Substitutions in a nanobody against Legionella ats1

The surface covered by the modelled binder spanned helices, strands and loops of the N-acetyltransferase ats1 from Legionella. The binder was a 121-residue nanobody, numbered sequentially rather than by an antibody scheme. Nothing here was made or assayed: all structures and binding effects were predicted.

Target: MQKFVRAATVEDLDFIYSSLQEDLKEQGVLHRFSYSKEDFRKAIFCDNPLAFFLILIMNEQRAGFVNYTMDNRNFTVNFPSKNLYINDLYVKKSYRRMKGATLLMEKIKEIAIKNSCGRIEGFVLADNTVSLAFYQKYMRAKIISDGLHYMRLEVNPSSNAPT

Starting binder: QVQLVESGGGSVQAGGSLRLSCAASGVTDGIVLMGWFRQAPGKQREFVAAIRLPGGTTYYADSVKGRFTITRDNAKNTMYLQMDSLKPEDTAVYYCNALEKEIFRGYKPYWGQGTQVTVSS

Here is the predicted structure of the unmutated complex.
């Protein structure tokens, strides 16, 4: 079974547009999504996109995505490097539990290192025990409950544990 | 802009009950989760309970399961935490929390100022 992750291109627009809506529907906030497909295209596939997307491919099918930014969200005076922030990680139901999230996160880690990001961060909803277990156990991220649960994976090679 | 105001804290003997309230204003239809966190002196803030919006599914930390009940009055934009069978280890400042989904940016948290709960032996 072939599975891999690649950067999104404009040819992925239909998939991303529909799959993000599926994700938002699962969260109960689809009604907040008001982008037309054309406005979505302009926002993502341009010189200065609002967020970047990676596509999970399984058996020649688009199976999921992760969208991320690189910014100074959660910046502190003691960590003056940019962070990679995960906004959404979504795997279609029929492809879940096939290590797709692991592949997405391994590519995210590669991108963070390549772009000199010091951390990978994202919020995890308190009720999402599957994602919490995934980040803690498999990715060895710290779960920080200062405010909300968020995961943090240090990406400095000298401070990262190989696992 | 969402604003959260906690009330109902106070002092109670072990085995007693308290009911916390969180009045929310400026709430948008983008709020996906509301909940309670607590922080005891010298400890990290910890999750207590949450309720999904919409749907109303509830979630509890193991340390409070069976003793605490989270509910919400949608008409009043008010969330409640009923705390029964209180123990001295429940002593903490309790914070109300809400999460708004931001398209392309994950979630934005909102916090109240906290209300003190003290449980004496």
């Amino acid at each position: 079974m072939q599975k891999f992750v690649r950067a999104a291109t404009v040819e992925d627009l239909d998939f991303i547009y529909s799959s993000l809506q599926e994700d938002l529907k699962e969260q109960g906030v689809l009604h907040r999504f008001s982008y037309s497909k054309e406005d979505f295209r302009k926002a993502i596939f341009c010189d200065n996109p609002l967020a970047f997307f990676l596509i999970l491919i399984m058996n020649e099918q688009r199976a999921g995505f992760v969208n991320y930014t690189m910014d100074n969200r959660n910046f502190t005076v003691n960590f003056p490097s940019k962070n990679l922030y995960i906004n959404d990680l979504y795997v279609k139901k029929s492809y879940r539990r096939m290590k797709g999230a692991t592949l997405l996160m391994e590519k995210i880690k590669e991108i963070a290192i390549k772009n000199s990001c010091g951390r990978i961060e994202g919020f995890v909803l308190a009720d999402n025990t599957v994602s919490l277990a995934f980040y803690q156990k498999y990715m060895r991220a710290k779960i920080i409950s200062d405010g909300l649960h968020y995961m943090r994976l240090e990406v400095n090679p000298s401070s990262n544990a190989p696992t | 802009q969402v604003q959260l105001v906690e009330s109902g804290g106070g002092s109670v003997q072990a085995g007693g009950s308290l009911r916390l309230s969180c009045a929310a204003s400026g709430v948008t239809d983008g709020i996906v989760l509301m909940g309670w966190f607590r922080q005891a002196p010298g400890k990290q803030r910890e999750f207590v309970a949450a309720i999904r919006l919409p749907g109303g599914t509830t979630y509890y930390a193991d340390s409070v399961k069976g003793r605490f009940t989270i509910t919400r009055d949608n008409a009043k934009n008010t969330m409640y935490l009923q705390m029964d069978s209180l123990k001295p280890e429940d002593t903490a400042v309790y914070y109300c929390n809400a999460l708004e989904k931001e398209i392309f940016r994950g979630y934005k948290p909102y916090w109240g100022q906290g209300t003190q709960v003290t449980v004496s032996s």

Each trial changed the reference, the best design up to that point. The first reference was the starting binder, which had no reliable placement on the target.

Trial 1. G106->V changed a CDR3 glycine with no assignable contacts. In this model, it appeared to leave the binder worse at binding and was dropped. The placement remained uncertain, so no contact explained the loss.

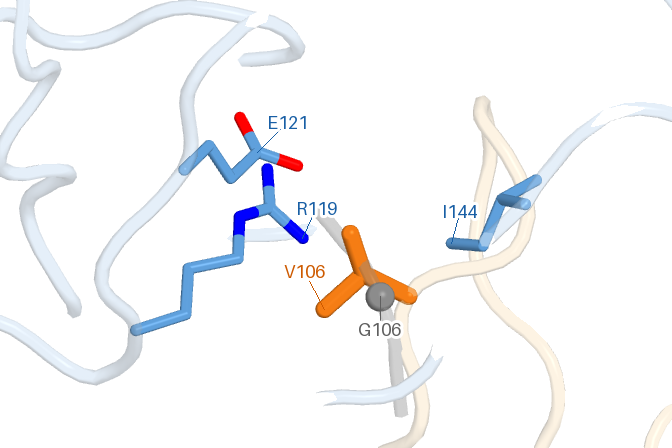
G106->V near target R119, E121 and I144, with the old binder laid onto the new pose (old side chain gray, new orange, target residues blue). Only one of the repeated predictions is pictured each time, with dashes for its possible hydrogen bonds; some don't hold up in repeat predictions, and the text doesn't count them.

Trial 2. G55->R, in CDR2, also replaced a residue without known partners. It was predicted to leave affinity about the same and was not kept. The arginine found no lasting contact with the target.

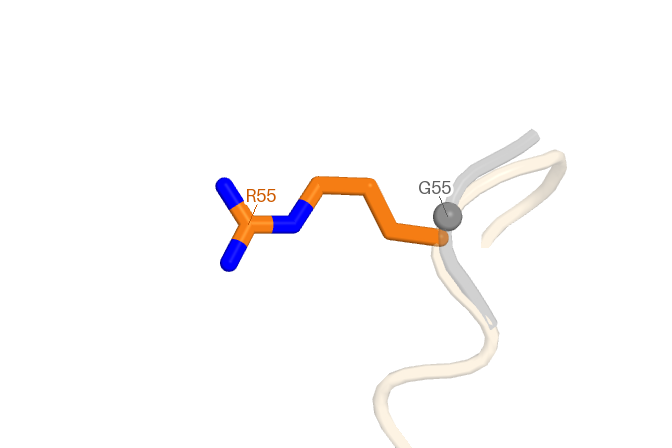
G55->R, with no target residue near enough to draw.

Trial 3. R105->K exchanged one positive side chain for another in the still unplaced CDR3. It was expected to impair binding and was discarded. Neither model was reliable enough to show why.

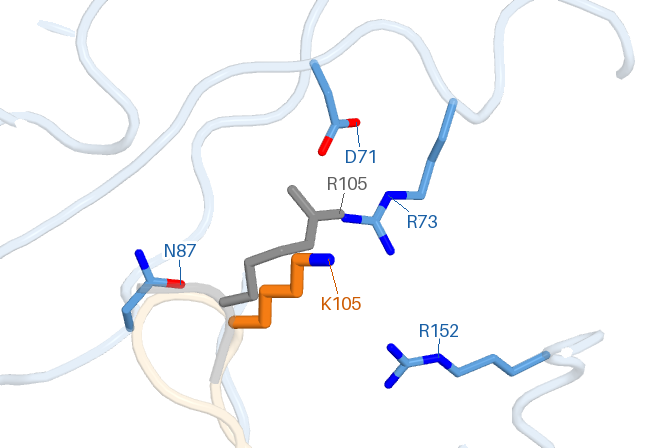
R105->K with target D71, R73, N87 and R152.

Trial 4. P54->A removed a CDR2 proline whose contacts were likewise undefined. This variant was predicted to bind far better and became the reference. The binder now had a credible placement, with A54 resting against target Q27. Proline restricts the backbone, so its removal may have let the loop settle, which could matter more than the small contact itself.

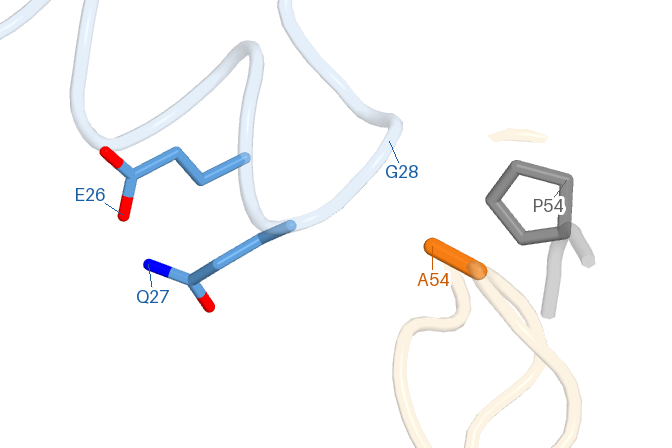
P54->A with target E26, Q27 and G28.

Trial 5. L33->A shortened a CDR1 leucine that lay against target L125. The predicted grip stayed about as it was, and the reference stood. Alanine made no persistent contact, suggesting that this leucine contact contributed little.

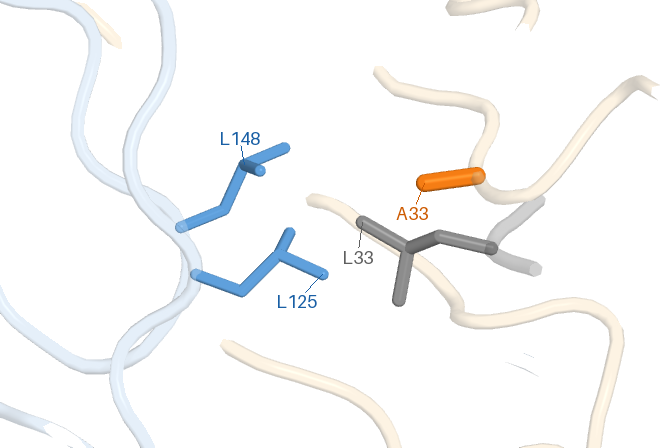
L33->A with target L125 and L148.

Trial 6. F104->W enlarged a CDR3 residue that sat among target Y35, F40, I44, L50, A51 and F53, with a backbone hydrogen bond to target N87. The modelled binder appeared far worse at binding, and F104 stayed. The placement became unreliable, perhaps because the double ring was too bulky for this largely hydrophobic pocket.

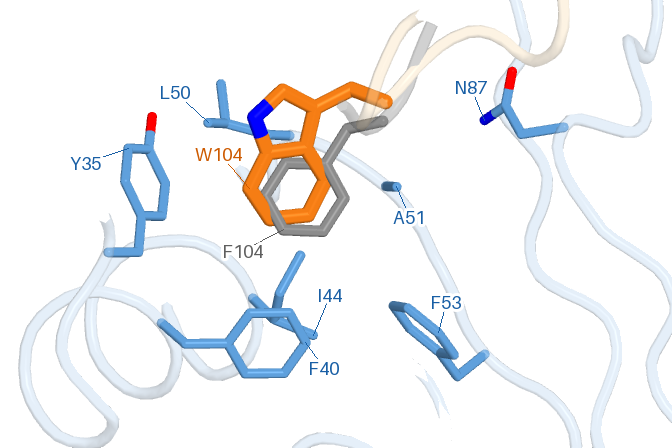
F104->W with target Y35, F40, I44, L50, A51, F53 and N87.

Trial 7. F104->Y added a hydroxyl to the ring in that same pocket. It was predicted to reduce affinity sharply and was rejected. Again no dependable placement emerged. The hydroxyl may have lacked room or a polar partner.

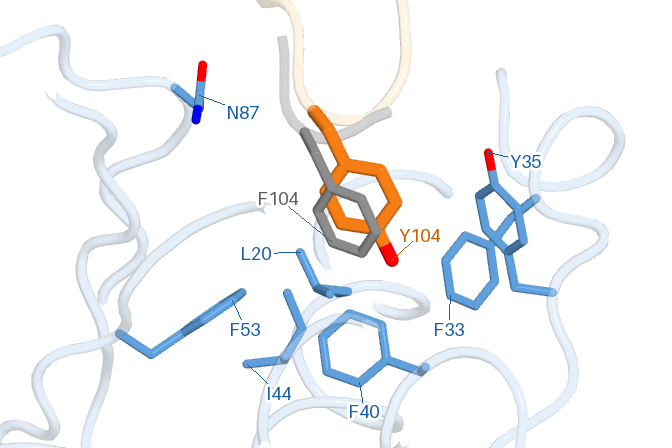
F104->Y with target L20, F33, Y35, F40, I44, F53 and N87.

Trial 8. D29->Q altered a CDR1 aspartate that formed a salt bridge with target R32 and touched target H31, hydrogen bonding to it through both backbone and side chain. It impaired predicted binding and was not kept. Glutamine retained the packing and backbone bond but lost the other hydrogen bond and the salt bridge, pointing to a role for the carboxylate.

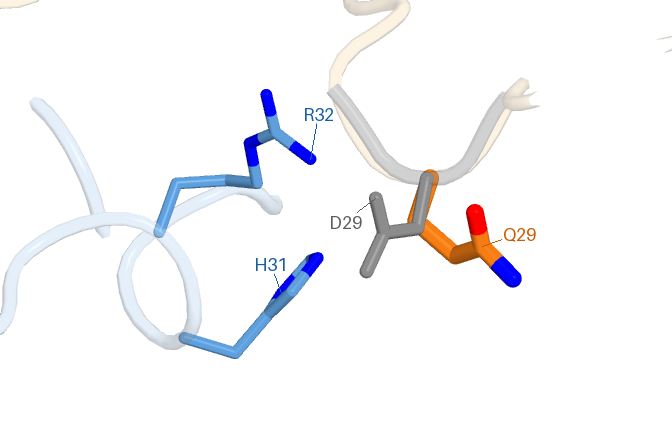
D29->Q with target H31 and R32.

Trial 9. F104->L replaced the ring in the pocket around target Y35, F40 and F53 with a branched aliphatic chain. This variant was predicted to bind better and became the reference, now P54->A/F104->L. Leucine kept those contacts and the backbone bond to target N87, though it no longer reached I44, L50 or A51. Binder I103 gained contact with target R32. A smaller hydrophobe may have let the loop seat more comfortably.

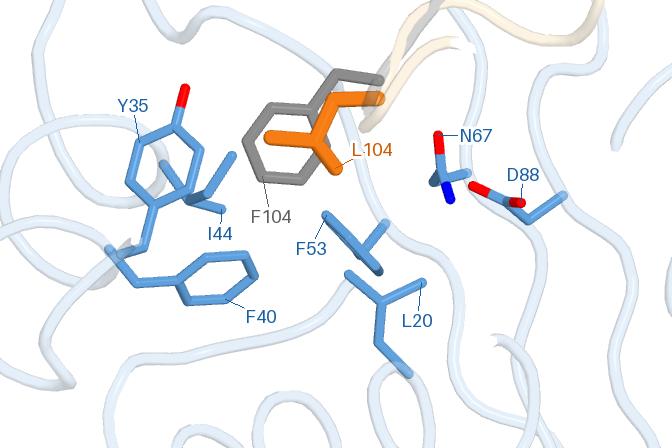
F104->L with target L20, Y35, F40, I44, F53, N67 and D88.

Trial 10. L104->G removed the side chain that touched target Y35, F40 and F53. The computed grip loosened greatly, and leucine was retained. The binder lost its reliable placement, plausibly through an empty pocket and a floppier loop. Together, the variants suggested that this site needed a nonpolar filling of moderate size.

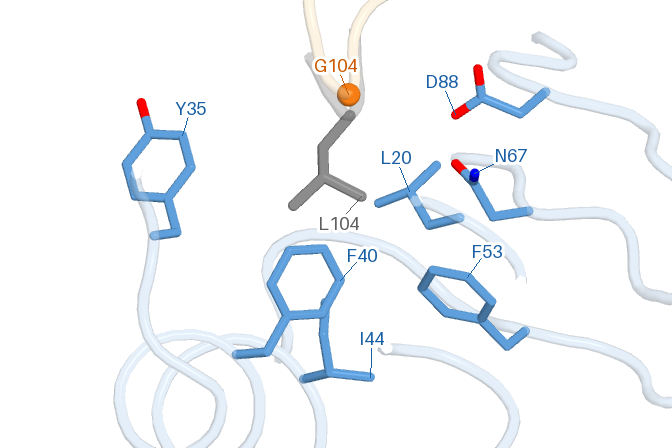
L104->G with target L20, Y35, F40, I44, F53, N67 and D88.

Trial 11. A50->M lengthened a CDR2 residue that only grazed target A126. In this model, the binder appeared worse at binding, so the reference stood. Methionine lay against target A126 and D127, and binder Y59 also reached A126, but binder F47 lost target H149. The added bulk may have shifted this face without supplying a useful polar interaction.

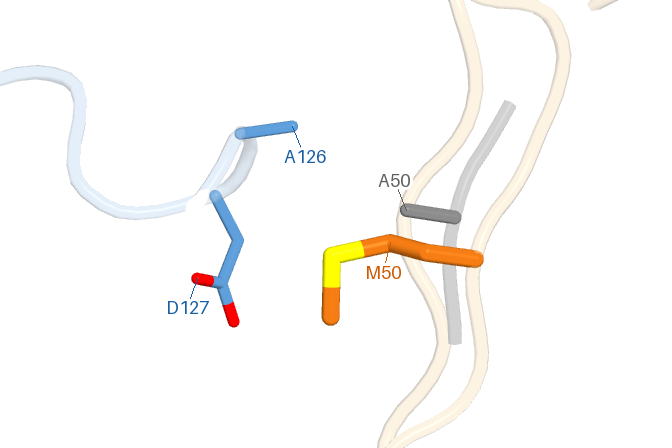
A50->M with target A126 and D127.

Trial 12. R105->T replaced a CDR3 arginine that made a backbone hydrogen bond to target R73, close to that residue's like charge. It was predicted to reduce affinity greatly and was dropped. Threonine merely brushed target Y85 and N87. Binder F47, K101 and I103 also lost contacts with target H149, N87 and R32, respectively. Any relief from repulsion seemed outweighed by this wider disturbance, although the contacts did not explain why lysine had also fared poorly.

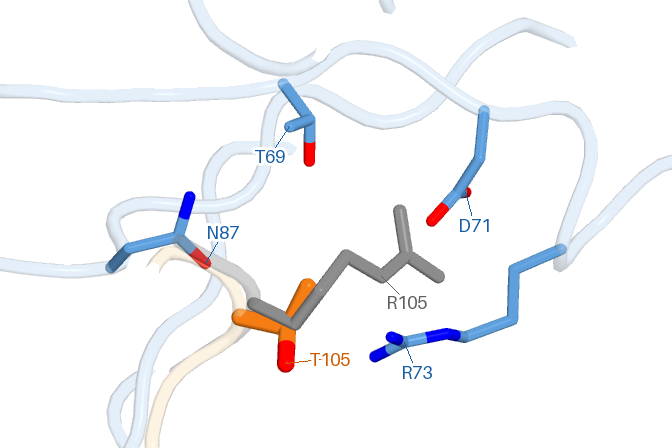
R105->T with target T69, D71, R73 and N87.

Trial 13. Y107->K changed a CDR3 tyrosine that lay against target Q27, F123 and L125 and hydrogen bonded to Q27. It was expected to impair binding and was set aside. Lysine kept F123 and made a backbone bond to target Y85, but lost Q27 and L125. Binder F47 and W111 also lost contacts. A flexible chain seemed a poor replacement for a broad ring with a polar tip.

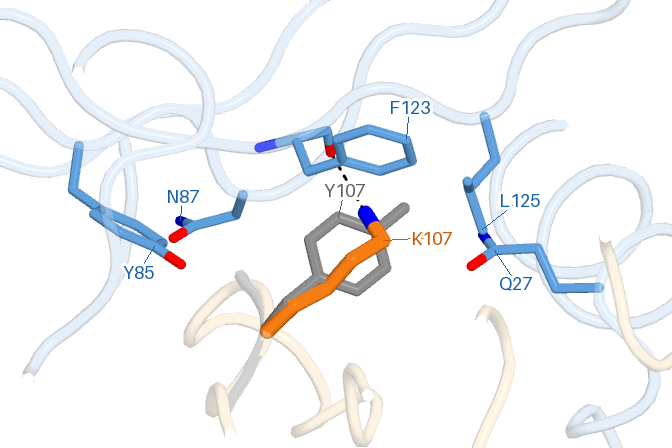
Y107->K with target Q27, Y85, N87, F123 and L125.

Trial 14. D29->R reversed the charge of the aspartate paired with target H31 and R32. Relative to the reference, this variant was predicted to bind worse, and D29 stayed. Like glutamine, arginine kept only the packing and backbone bond to H31, and it also placed a positive charge beside R32. Both results suggested a preference for an acid here.

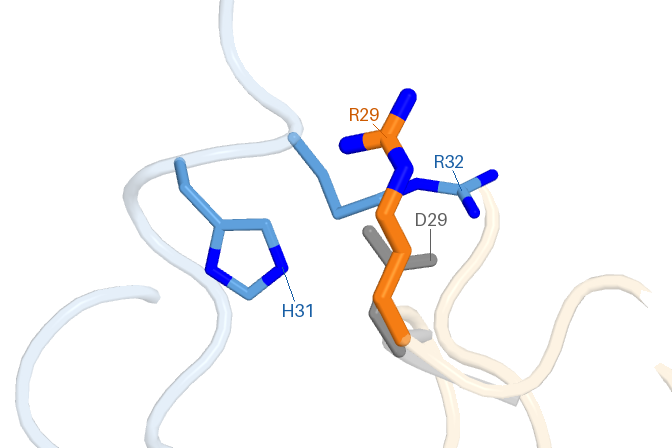
D29->R with target H31 and R32.

Trial 15. K101->V shortened a CDR3 lysine that ran along target L24 and V29, hydrogen bonded to the backbone of N87 and formed a salt bridge with D88. The predicted grip loosened, and the substitution was dropped. Valine touched target V29 and R32 but lost the other partners, while binder F47 lost target H149. Both the reach and the charge of lysine probably mattered.

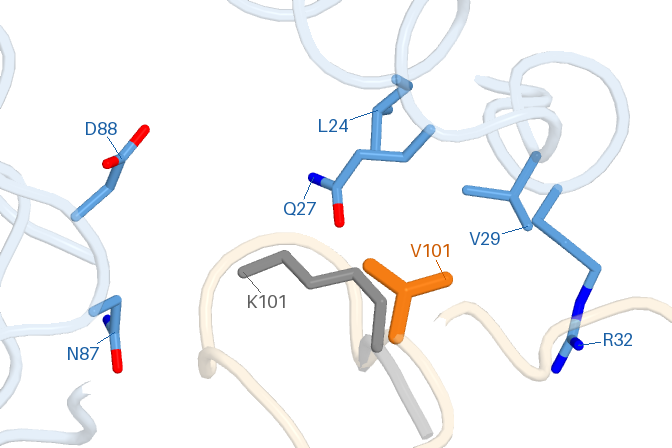
K101->V with target L24, Q27, V29, R32, N87 and D88.

Trial 16. A50->K put a long, charged side chain where alanine had just skimmed target A126. The modelled binder appeared better at binding and became the reference. Lysine lay against target L148 and H149 and hydrogen bonded to H149 and the backbone of L125. Binder F47 traded target A126 for L148, binder N97 bonded to the L148 backbone, and the backbone of binder R45 bonded to target S145. Since methionine had fared worse, the hydrogen-bonding tip probably counted for more than length alone.

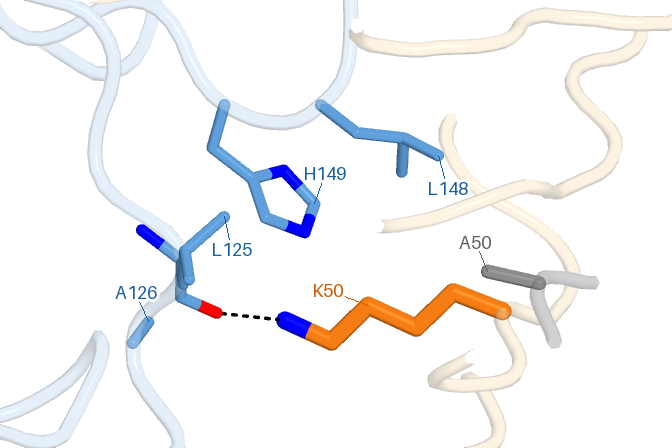
A50->K with target L125, A126, L148 and H149.

Trial 17. E100->S removed a CDR3 glutamate that formed a salt bridge with target R32. It was predicted to reduce affinity and was not kept. Serine held no stable contact. Binder W111 gained target L148, but binder D29, L33 and R45 lost interactions with target H31, L148 and S145, respectively. The charge pair may have steadied the wider interface.

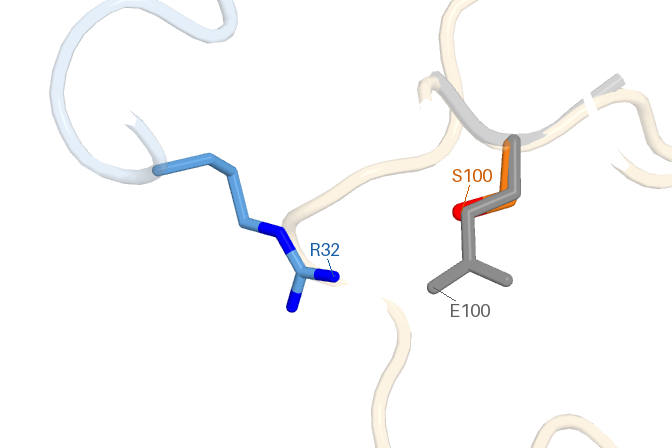
E100->S with target R32.

The best design overall was the last reference, P54->A/F104->L/A50->K. It was predicted to bind far better than the start, with a confidently modelled interface.

Final binder: QVQLVESGGGSVQAGGSLRLSCAASGVTDGIVLMGWFRQAPGKQREFVAKIRLAGGTTYYADSVKGRFTITRDNAKNTMYLQMDSLKPEDTAVYYCNALEKEILRGYKPYWGQGTQVTVSS

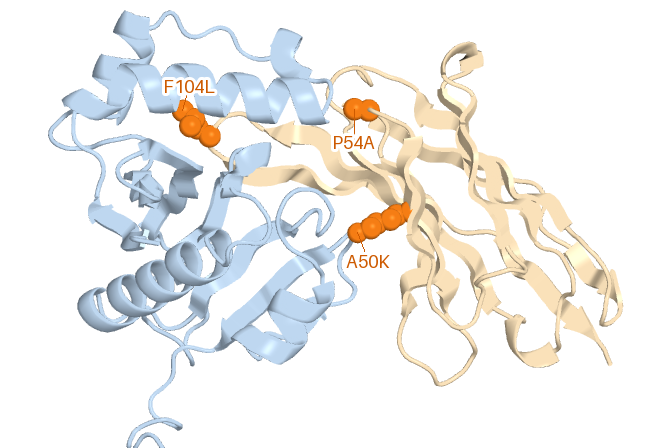
The whole final complex, with the target pale blue, the binder pale orange and side chains that differ from the start as orange spheres.

The predictions favored an interface carried mainly by CDR3. Binder position 104 called for a moderate hydrophobe, leucine, against target Y35, F40 and F53. Binder K101 supplied a long positive chain for target D88, and Y107 a hydrogen-bonding ring across target Q27, F123 and L125. Arginine was preferred at binder 105, which in the final model formed a salt bridge with target D71. Acids at binder 29 and 100 suited target R32.

In CDR2, the models favored alanine over proline at 54, and a long hydrogen-bond donor at 50 for target H149 and the L125 backbone. Binder framework residues F37, F47 and W111 covered the target stretch from D146 to H149, though they were never varied.

The predictions argued against tryptophan, tyrosine or glycine at binder 104, methionine at 50, and giving up the charge pairs with target R32 and D88. Valine at binder 106 was also disfavored, though only before the binder had a reliable placement.